# Mutating a nanobody against Non-histone chromosomal protein 6

The target is Non-histone chromosomal protein 6: MPKQASARKTKPRVERRKKDPNAPKRGLSAYMFFANDNREKVREENPGITFGQVGKMLGEKWKALSDSERRPYEEKAAADKKRYEDEKASYQAAGDDEEESS

The starting nanobody, numbered sequentially along its chain: QWQLVESGGGLVQAGGSLRLSCTASGFTISNYWMGWYRQTAGNEREWVAFIYNDGNTKYADSVKGRFTISRDNAKNTVYLQMNSLKPEDTAVYYCAALDIREPDAELYWGQGTPVTVSS

A model of the two together, with the target as the first chain:
């Protein structure tokens, strides 16, 4: 059973951090678009609220949305995913020589 | 494994300045909202300053114009520049992180760094 190998997955394998400022930024999720749009409204509606509570309230509001209310954010996320994939393809084309050097 | 480590606290005279640092290890702050809170003995923690993952900042009214929060994602570090310090700024200052990718995320806290402002 490879379960002992799984214990060795105690992960420093997150090494490909985005350190190149020209690398494409990963796309935002639907929730992240929602949170960006609504974070200031939550703060304005709740004077004195902490930023942990802003995050909690945004999560609660997100879970309470209907499918139709969520759909515009899903569309934004899908468009942003496509943009990321297009930019990543262009970025990788510019850096194809890195594969040859390995 | 995940840690936030604050530094830069200490004793300073009123009118003085301090710069606090908070360095994360075990995770990358680029997708996090980062903030500073402070706490005096016997009281709840109060938020001080906040920086969104996109760099936008917000401040408590009591520190506006005196404190500046900034982030350096390449160093995985958040700063609080505290100028024109007053005795009422005396507190333990805590760094906090919130993972905005998750609707259920909870604040993750550092250990705190004490700041004392003498009159």

Every structure and outcome here comes from computed predictions of the interface, and none has been checked by experiment.

## N31R + E102P

What happens if the binder takes an arginine at 31 in CDR1 and a proline at 102 in CDR3? The predicted effect is negative. In the starting design, the parent for now, N31 only grazes target M32 and E102 only grazes target Y31, yet the variant has no reliable modelled position on the target. Such faint contacts do not explain the loss, and neither mutation is kept.

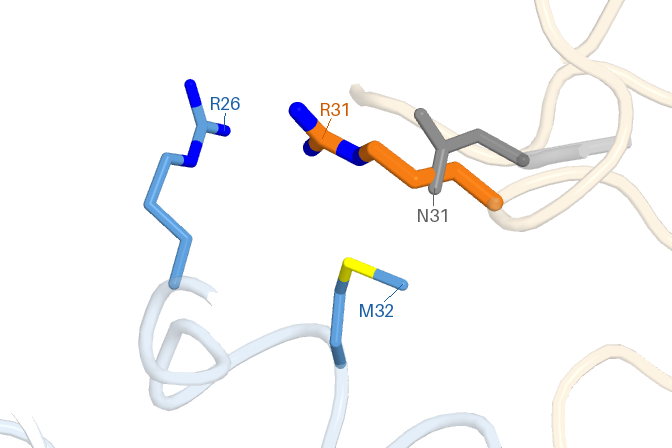
N31R beside target R26 and M32, with the old side chain in gray, the new one in orange and target residues in blue. In every panel, a dashed line is a polar contact in that particular model; a bond that most other predictions lack is treated as absent in the text.

## Y52M + N56D

How does CDR2 respond to methionine at 52 and aspartate at 56? This pair also has a negative predicted effect. The parent's Y52 lies against target R39 and hydrogen-bonds to target E40, while N56 just reaches R39. Methionine offers neither ring nor hydroxyl, which may cost more than an acid near R39 returns, though the variant's placement is too uncertain to tell.

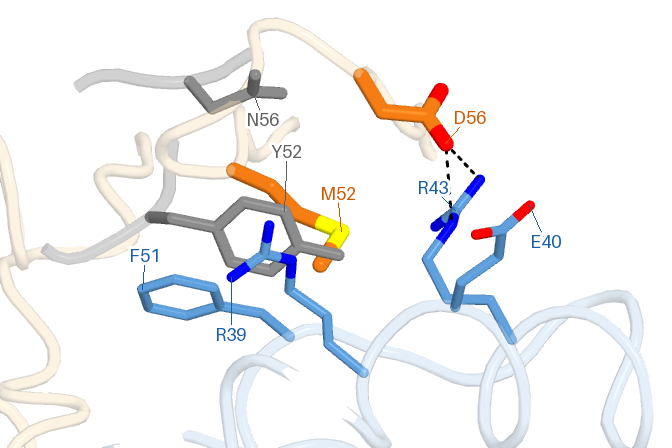
Y52M + N56D near target R39, E40, R43 and F51.

## Y52R + D54E

What if binder position 52 becomes arginine while the acid at 54 grows by one carbon? The predicted effect is strongly negative. In the parent, both residues hold target R39, Y52 by packing and D54 through a salt bridge. The variant finds no convincing way to dock. Plausibly the new arginine repels R39, or the longer glutamate misaligns the bridge.

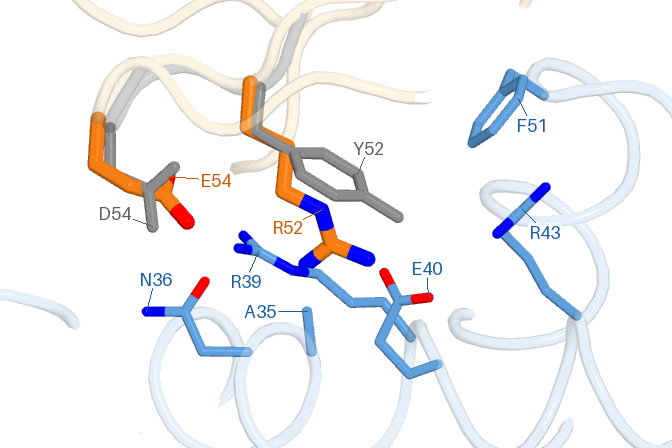
Y52R + D54E laid onto the parent's pose, with target N36, R39, E40 and R43.

## Y52E + P103M

And a glutamate at 52, together with methionine at 103 in CDR3? The prediction is negative. Glutamate removes the ring that rests on target R39 and puts an acid near target E40. Methionine replaces a compact proline nestled against target Y31, G59 and W62. Either change could be why no dependable complex emerges.

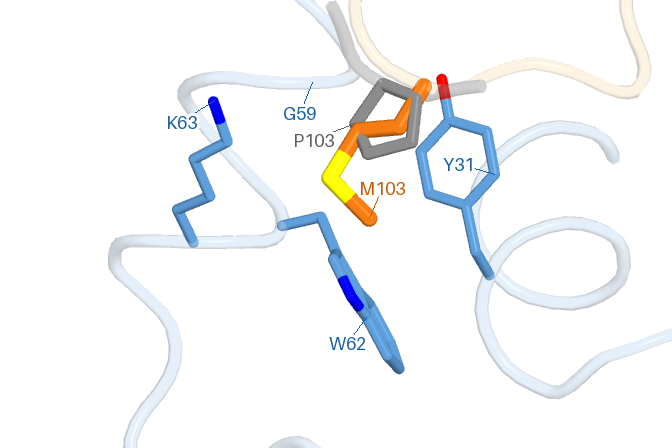
P103M among target Y31, G59, W62 and K63.

## E102Y + D104W

What comes of trading two CDR3 acids for tyrosine and tryptophan? A large negative effect is predicted. The parent's E102 hardly meets target Y31, but D104 forms a salt bridge with target K63, which tryptophan cannot make. The variant cannot be placed with confidence, perhaps because of the lost charges or the added bulk. The starting design is still the parent.

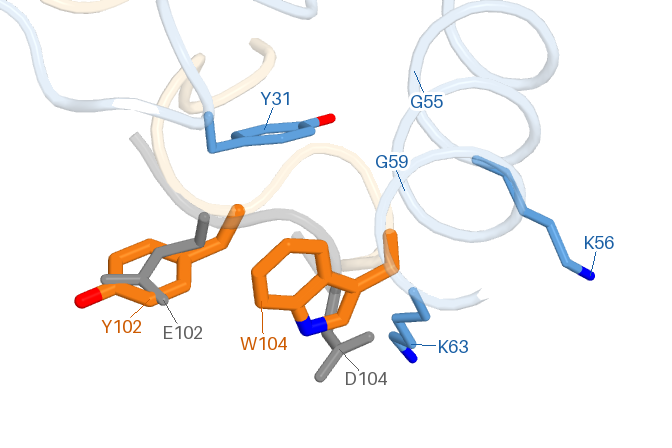
E102Y + D104W superimposed on the parent's pose, near target Y31, K56, G59 and K63.

## N56I

What does isoleucine do in place of the binder's N56, in CDR2? Its predicted effect is positive. Old and new side chains alike only brush target R39, while elsewhere binder A96 gains a contact with target F51. A nonpolar side chain may sit comfortably by the hydrocarbon stem of the arginine, but the local contacts do not really account for the gain. N56I is carried forward in the new parent.

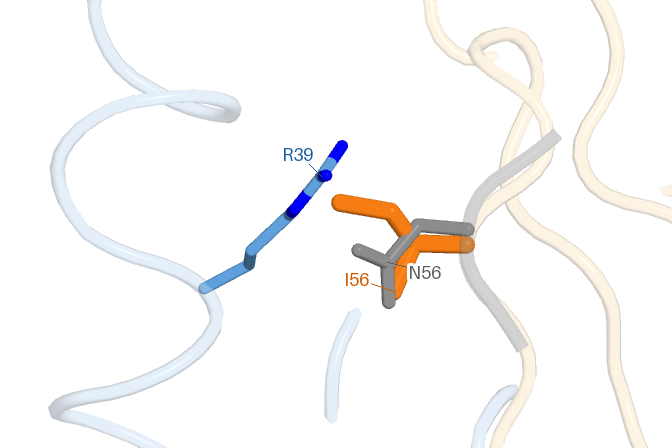
N56I next to target R39.

## P103Y

How does the binder fare with tyrosine at 103? The predicted effect is strongly negative. Proline fits against target Y31, G59 and W62, whereas the tyrosine variant has no trustworthy pose. Because this mutation comes alone, the loss belongs to position 103. Tyrosine may be too large for the site, and it also frees a backbone that proline restrains.

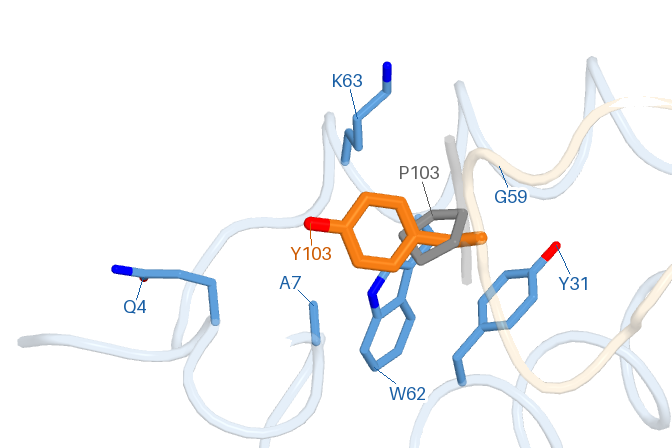
P103Y with target Y31, G59, W62 and K63.

## Y52F + P103V

What about phenylalanine at binder position 52 and valine at 103? Together they are strongly negative in the prediction. Phenylalanine keeps the ring that meets target R39 but lacks the hydroxyl that bonds to target E40. Valine is close to proline in size, without its hold on the backbone beside target Y31 and W62. The docking becomes uncertain, and the two losses cannot be separated.

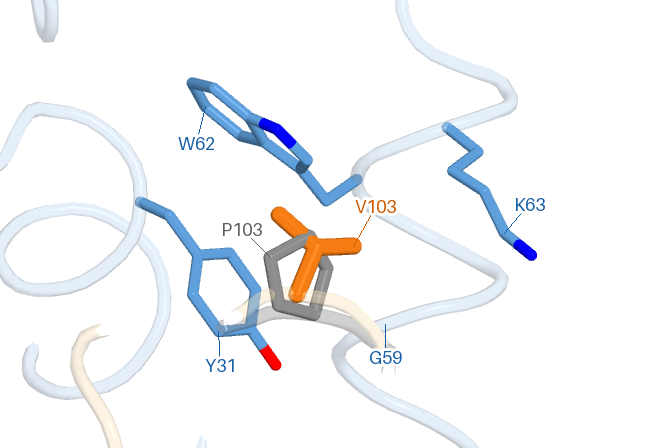
P103V beside target Y31, G59, W62 and K63.

## G35I + Y52K

Suppose G35 in CDR1 becomes isoleucine and Y52 becomes lysine: what follows? Another large negative effect is predicted. The parent's G35 lies just within reach of target F51, so a branched side chain could crowd that ring. Lysine, meanwhile, replaces an aromatic contact with a positive charge next to target R39. No settled complex is modelled, and the parent stays as it is.

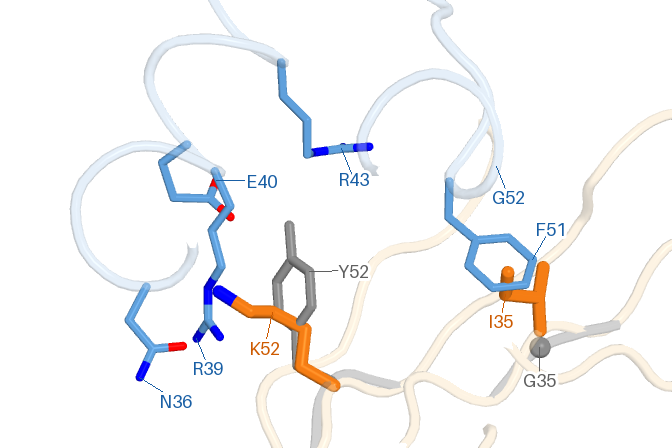
G35I + Y52K laid onto the parent's pose, with target R39, E40, F51 and G52.

## Y32F + K58R

What is the result of phenylalanine at 32 in CDR1 and arginine at 58 in CDR2? The predicted effect is positive. Position 32 has no lasting contact with the target before or after. R58 does what K58 does in the parent, forming a salt bridge with target E40 and lying against target R43 despite their like charges.

The binder also moves on the target. Arginine's broad, flat charged group may suit this pair of helix residues better, but the contacts are of the same kind and neither mutation is tested alone. Both pass into the new parent.

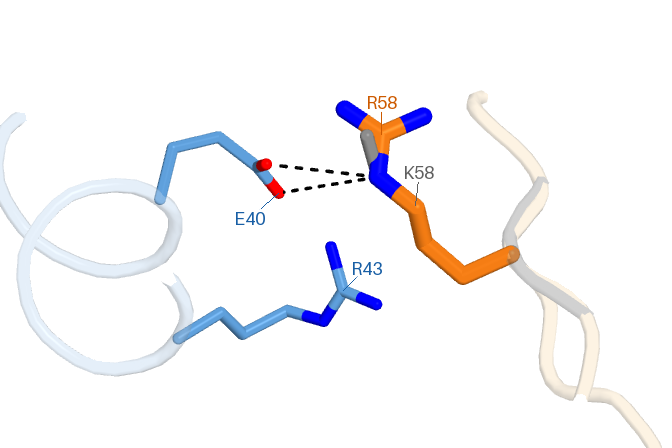
K58R with target E40 and R43, the old binder laid onto the new pose.

## D54N + R58Y

What if both of these charged CDR2 residues turn neutral? The prediction is sharply negative. In the parent, D54 pairs with target R39 and R58 with target E40, matching adjacent opposite charges on a helix. Asparagine and tyrosine can form hydrogen bonds but not salt bridges. The variant lacks a credible pose, which suggests that at least one of the charge pairs matters.

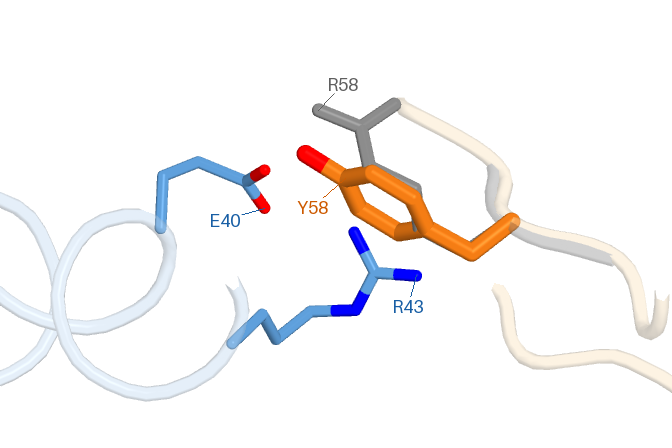
R58Y superimposed on the parent's pose, by target E40 and R43.

## D99E

Does it matter if the binder's D99, in CDR3, lengthens to glutamate? It does, and the predicted effect is negative. Neither acid keeps a steady hold on the target, and the variant even gains a hydrogen bond from framework Y37 to the backbone of target G52. The contacts leave this result unexplained, and D99 stays.

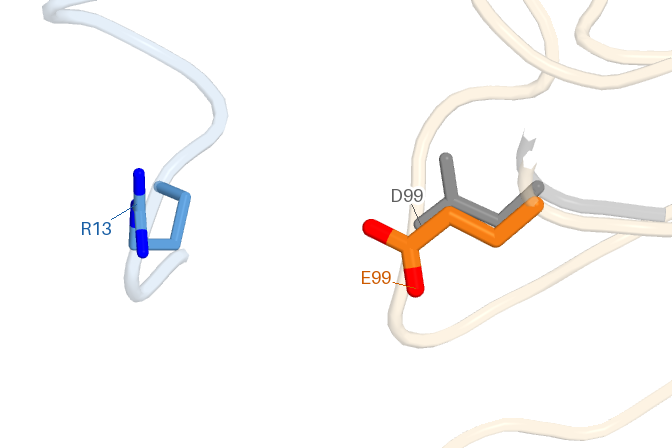
D99E with target R13.

## P103I

How does isoleucine compare with the binder's P103? It comes out negative in the prediction. Both side chains rest against target Y31 and W62, although the binder's position changes. Since the same partners are retained, proline's value may lie more in shaping CDR3 than in supplying a nonpolar surface.

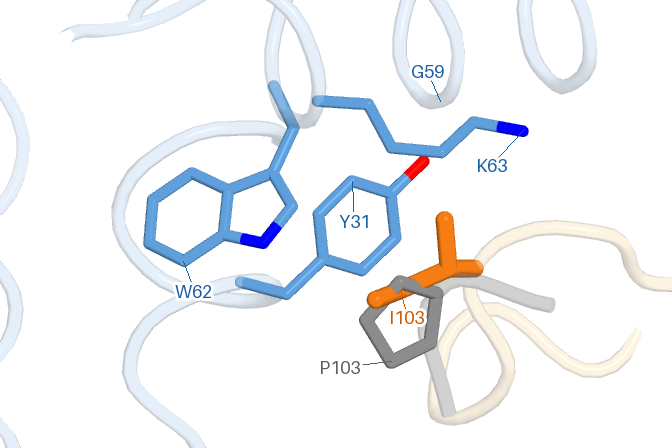
P103I among target Y31, G59, W62 and K63.

## G35W

What happens when the binder's G35 becomes tryptophan, the largest residue? The predicted effect is strongly negative. Glycine makes only glancing contact with target F51, and with tryptophan no reliable arrangement is found. Having no side chain here may be what leaves room for F51 and for the binder's own rings around it.

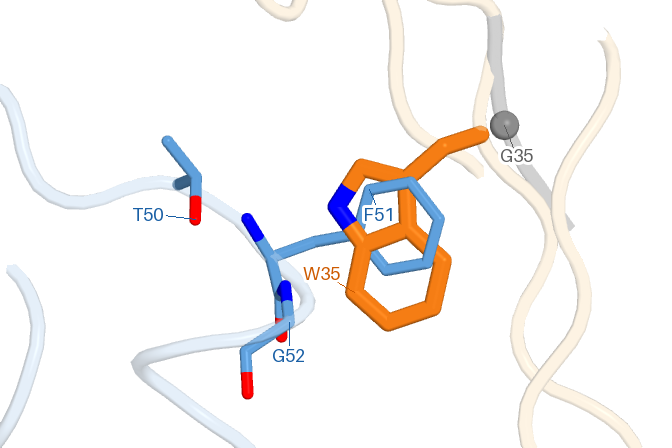
G35W laid onto the parent's pose, near target T50, F51 and G52.

## G35V

And the much smaller valine at the same position? Again the prediction is strongly negative. The light touch on target F51 gives way to a complex that cannot be modelled with confidence. Valine and tryptophan each do harm alone, and isoleucine does poorly as part of a pair, so the site appears to have very little spare room. G35 is retained.

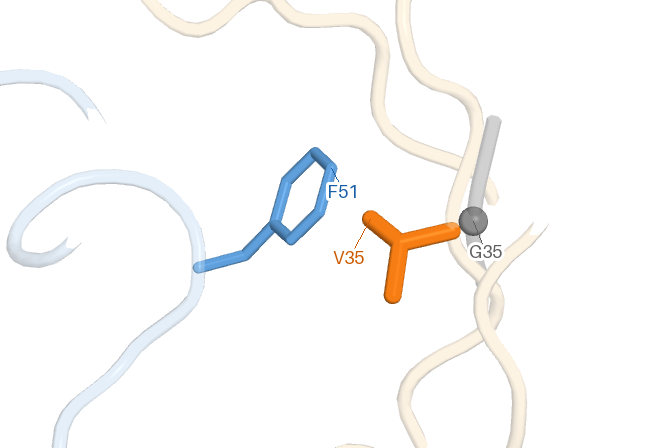
G35V next to target F51.

## E102P

What does proline at binder position 102 do on its own? The predicted effect is positive. Where glutamate only skims target Y31, proline sits against it, a common pairing of proline with an aromatic ring. The binder shifts as well: its Y52 and L98 gain contact with target F51, and L98 also with G52, while its W33 loses F51 and its Y37 loses T50 and F51.

Better packing and a stiffer loop are both plausible causes. The earlier loss with N31R + E102P may therefore stem from N31R, although the parent differs too. E102P is carried forward.

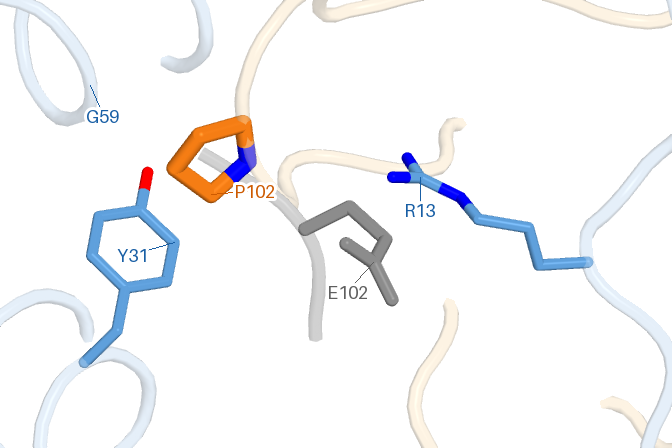
E102P with target R13, Y31 and G59.

## P103N + Y108R

With P102 in place, what do asparagine at 103 and arginine at 108 do to CDR3? Their predicted effect is strongly negative. In this parent P103 no longer contacts the target consistently, and position 108 does not do so in either design. N103 adds a hydrogen bond to target K63, and binder N31 and P102 pick up target M32 and W62, respectively.

However, the pose changes, parting binder L98 from target F51 and binder I100 from target G55. That packing may be worth more than the new contacts, and the parent is kept.

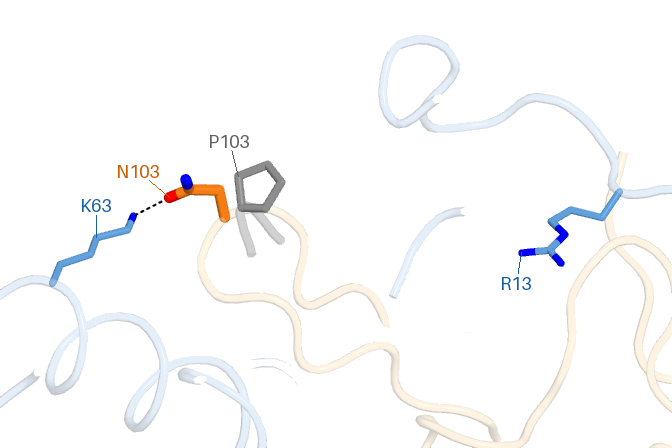
P103N near target R13 and K63.

## F27L + A105K

How do leucine at 27 in CDR1 and lysine at 105 in CDR3 fare? A large negative effect is predicted. F27 has no stable contact with the target, whereas A105 tucks against target G55 and K56. A long, positive lysine could crowd that helix and repel K56, though F27L might also disturb CDR1. With no firm pose for the variant, the cause remains open.

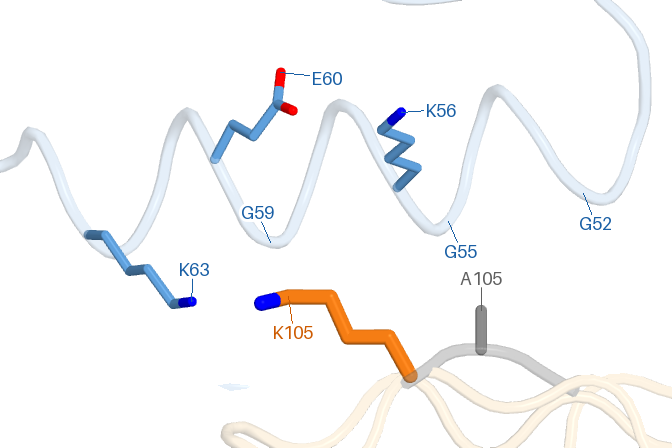
A105K beside target G55, K56, G59 and E60.

## D54T + Y108Q

What follows from threonine at binder position 54 and glutamine at 108? The effect is predicted to be strongly negative. Threonine cannot keep the salt bridge that D54 makes with target R39, while Y108 has no regular target partner to lose. The missing bridge is a natural suspect for the variant's uncertain placement, but an indirect role for Y108 is possible. Neither mutation is kept.

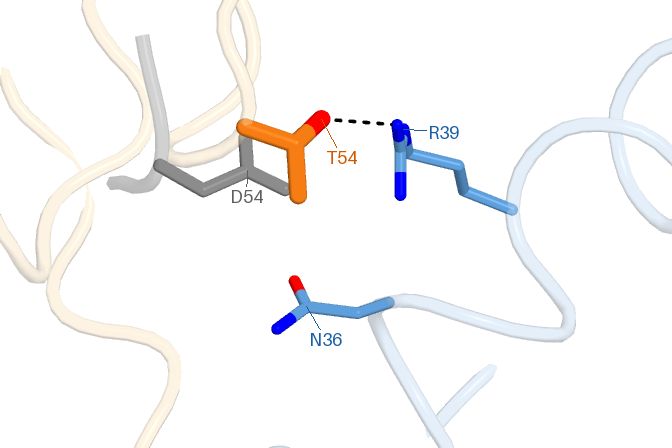
D54T with target N36 and R39.

## N56I + Y32F + K58R + E102P

Where do the retained mutations lead? Together they give the best design of the series, with a strongly positive predicted effect relative to the start and a moderately confident modelled interface.

Its sequence: QWQLVESGGGLVQAGGSLRLSCTASGFTISNFWMGWYRQTAGNEREWVAFIYNDGITRYADSVKGRFTISRDNAKNTVYLQMNSLKPEDTAVYYCAALDIRPPDAELYWGQGTPVTVSS

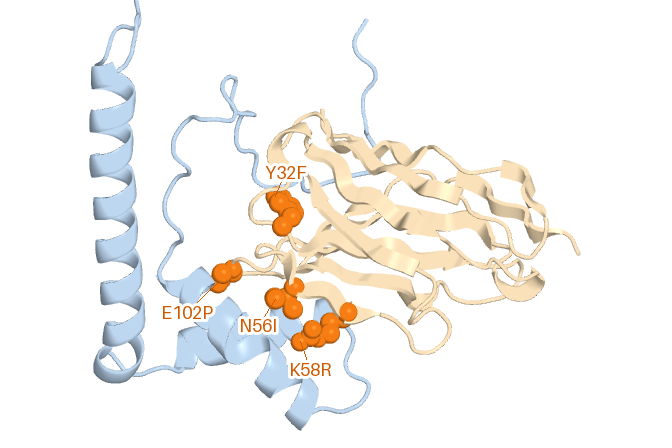
The whole final complex, with the target in pale blue, the binder in pale orange and the side chains that differ from the start as orange spheres.

## What does this target want from a binder?

The predictions favor aromatic and nonpolar side chains around the target helix bearing F51. Binder W47, F50, Y52 and L98 gather around that ring, and W33 spans target R39, V54 and L58. Glycine is preferred at binder position 35, where even valine is costly.

At target R39 and E40, they favor complementary charges, namely binder D54 and R58, with tyrosine at 52 and isoleucine at 56 nearby. Every variant that replaces Y52 or D54 is predicted to be worse, although each carries a second mutation.

In CDR3, they favor close nonpolar contact: I100 against target Y31, M32 and G55, P102 against Y31, and a small A105 against G55 and K56. D99 and P103 are best retained despite having no steady contact in the final model, possibly because they shape the loop.

The changes to avoid, on these predictions, are adding bulk at binder position 35 and replacing P103. With less certainty, since the evidence comes from paired mutations, the same goes for replacing Y52 or Y108, neutralizing the CDR2 salt bridges and putting lysine at 105.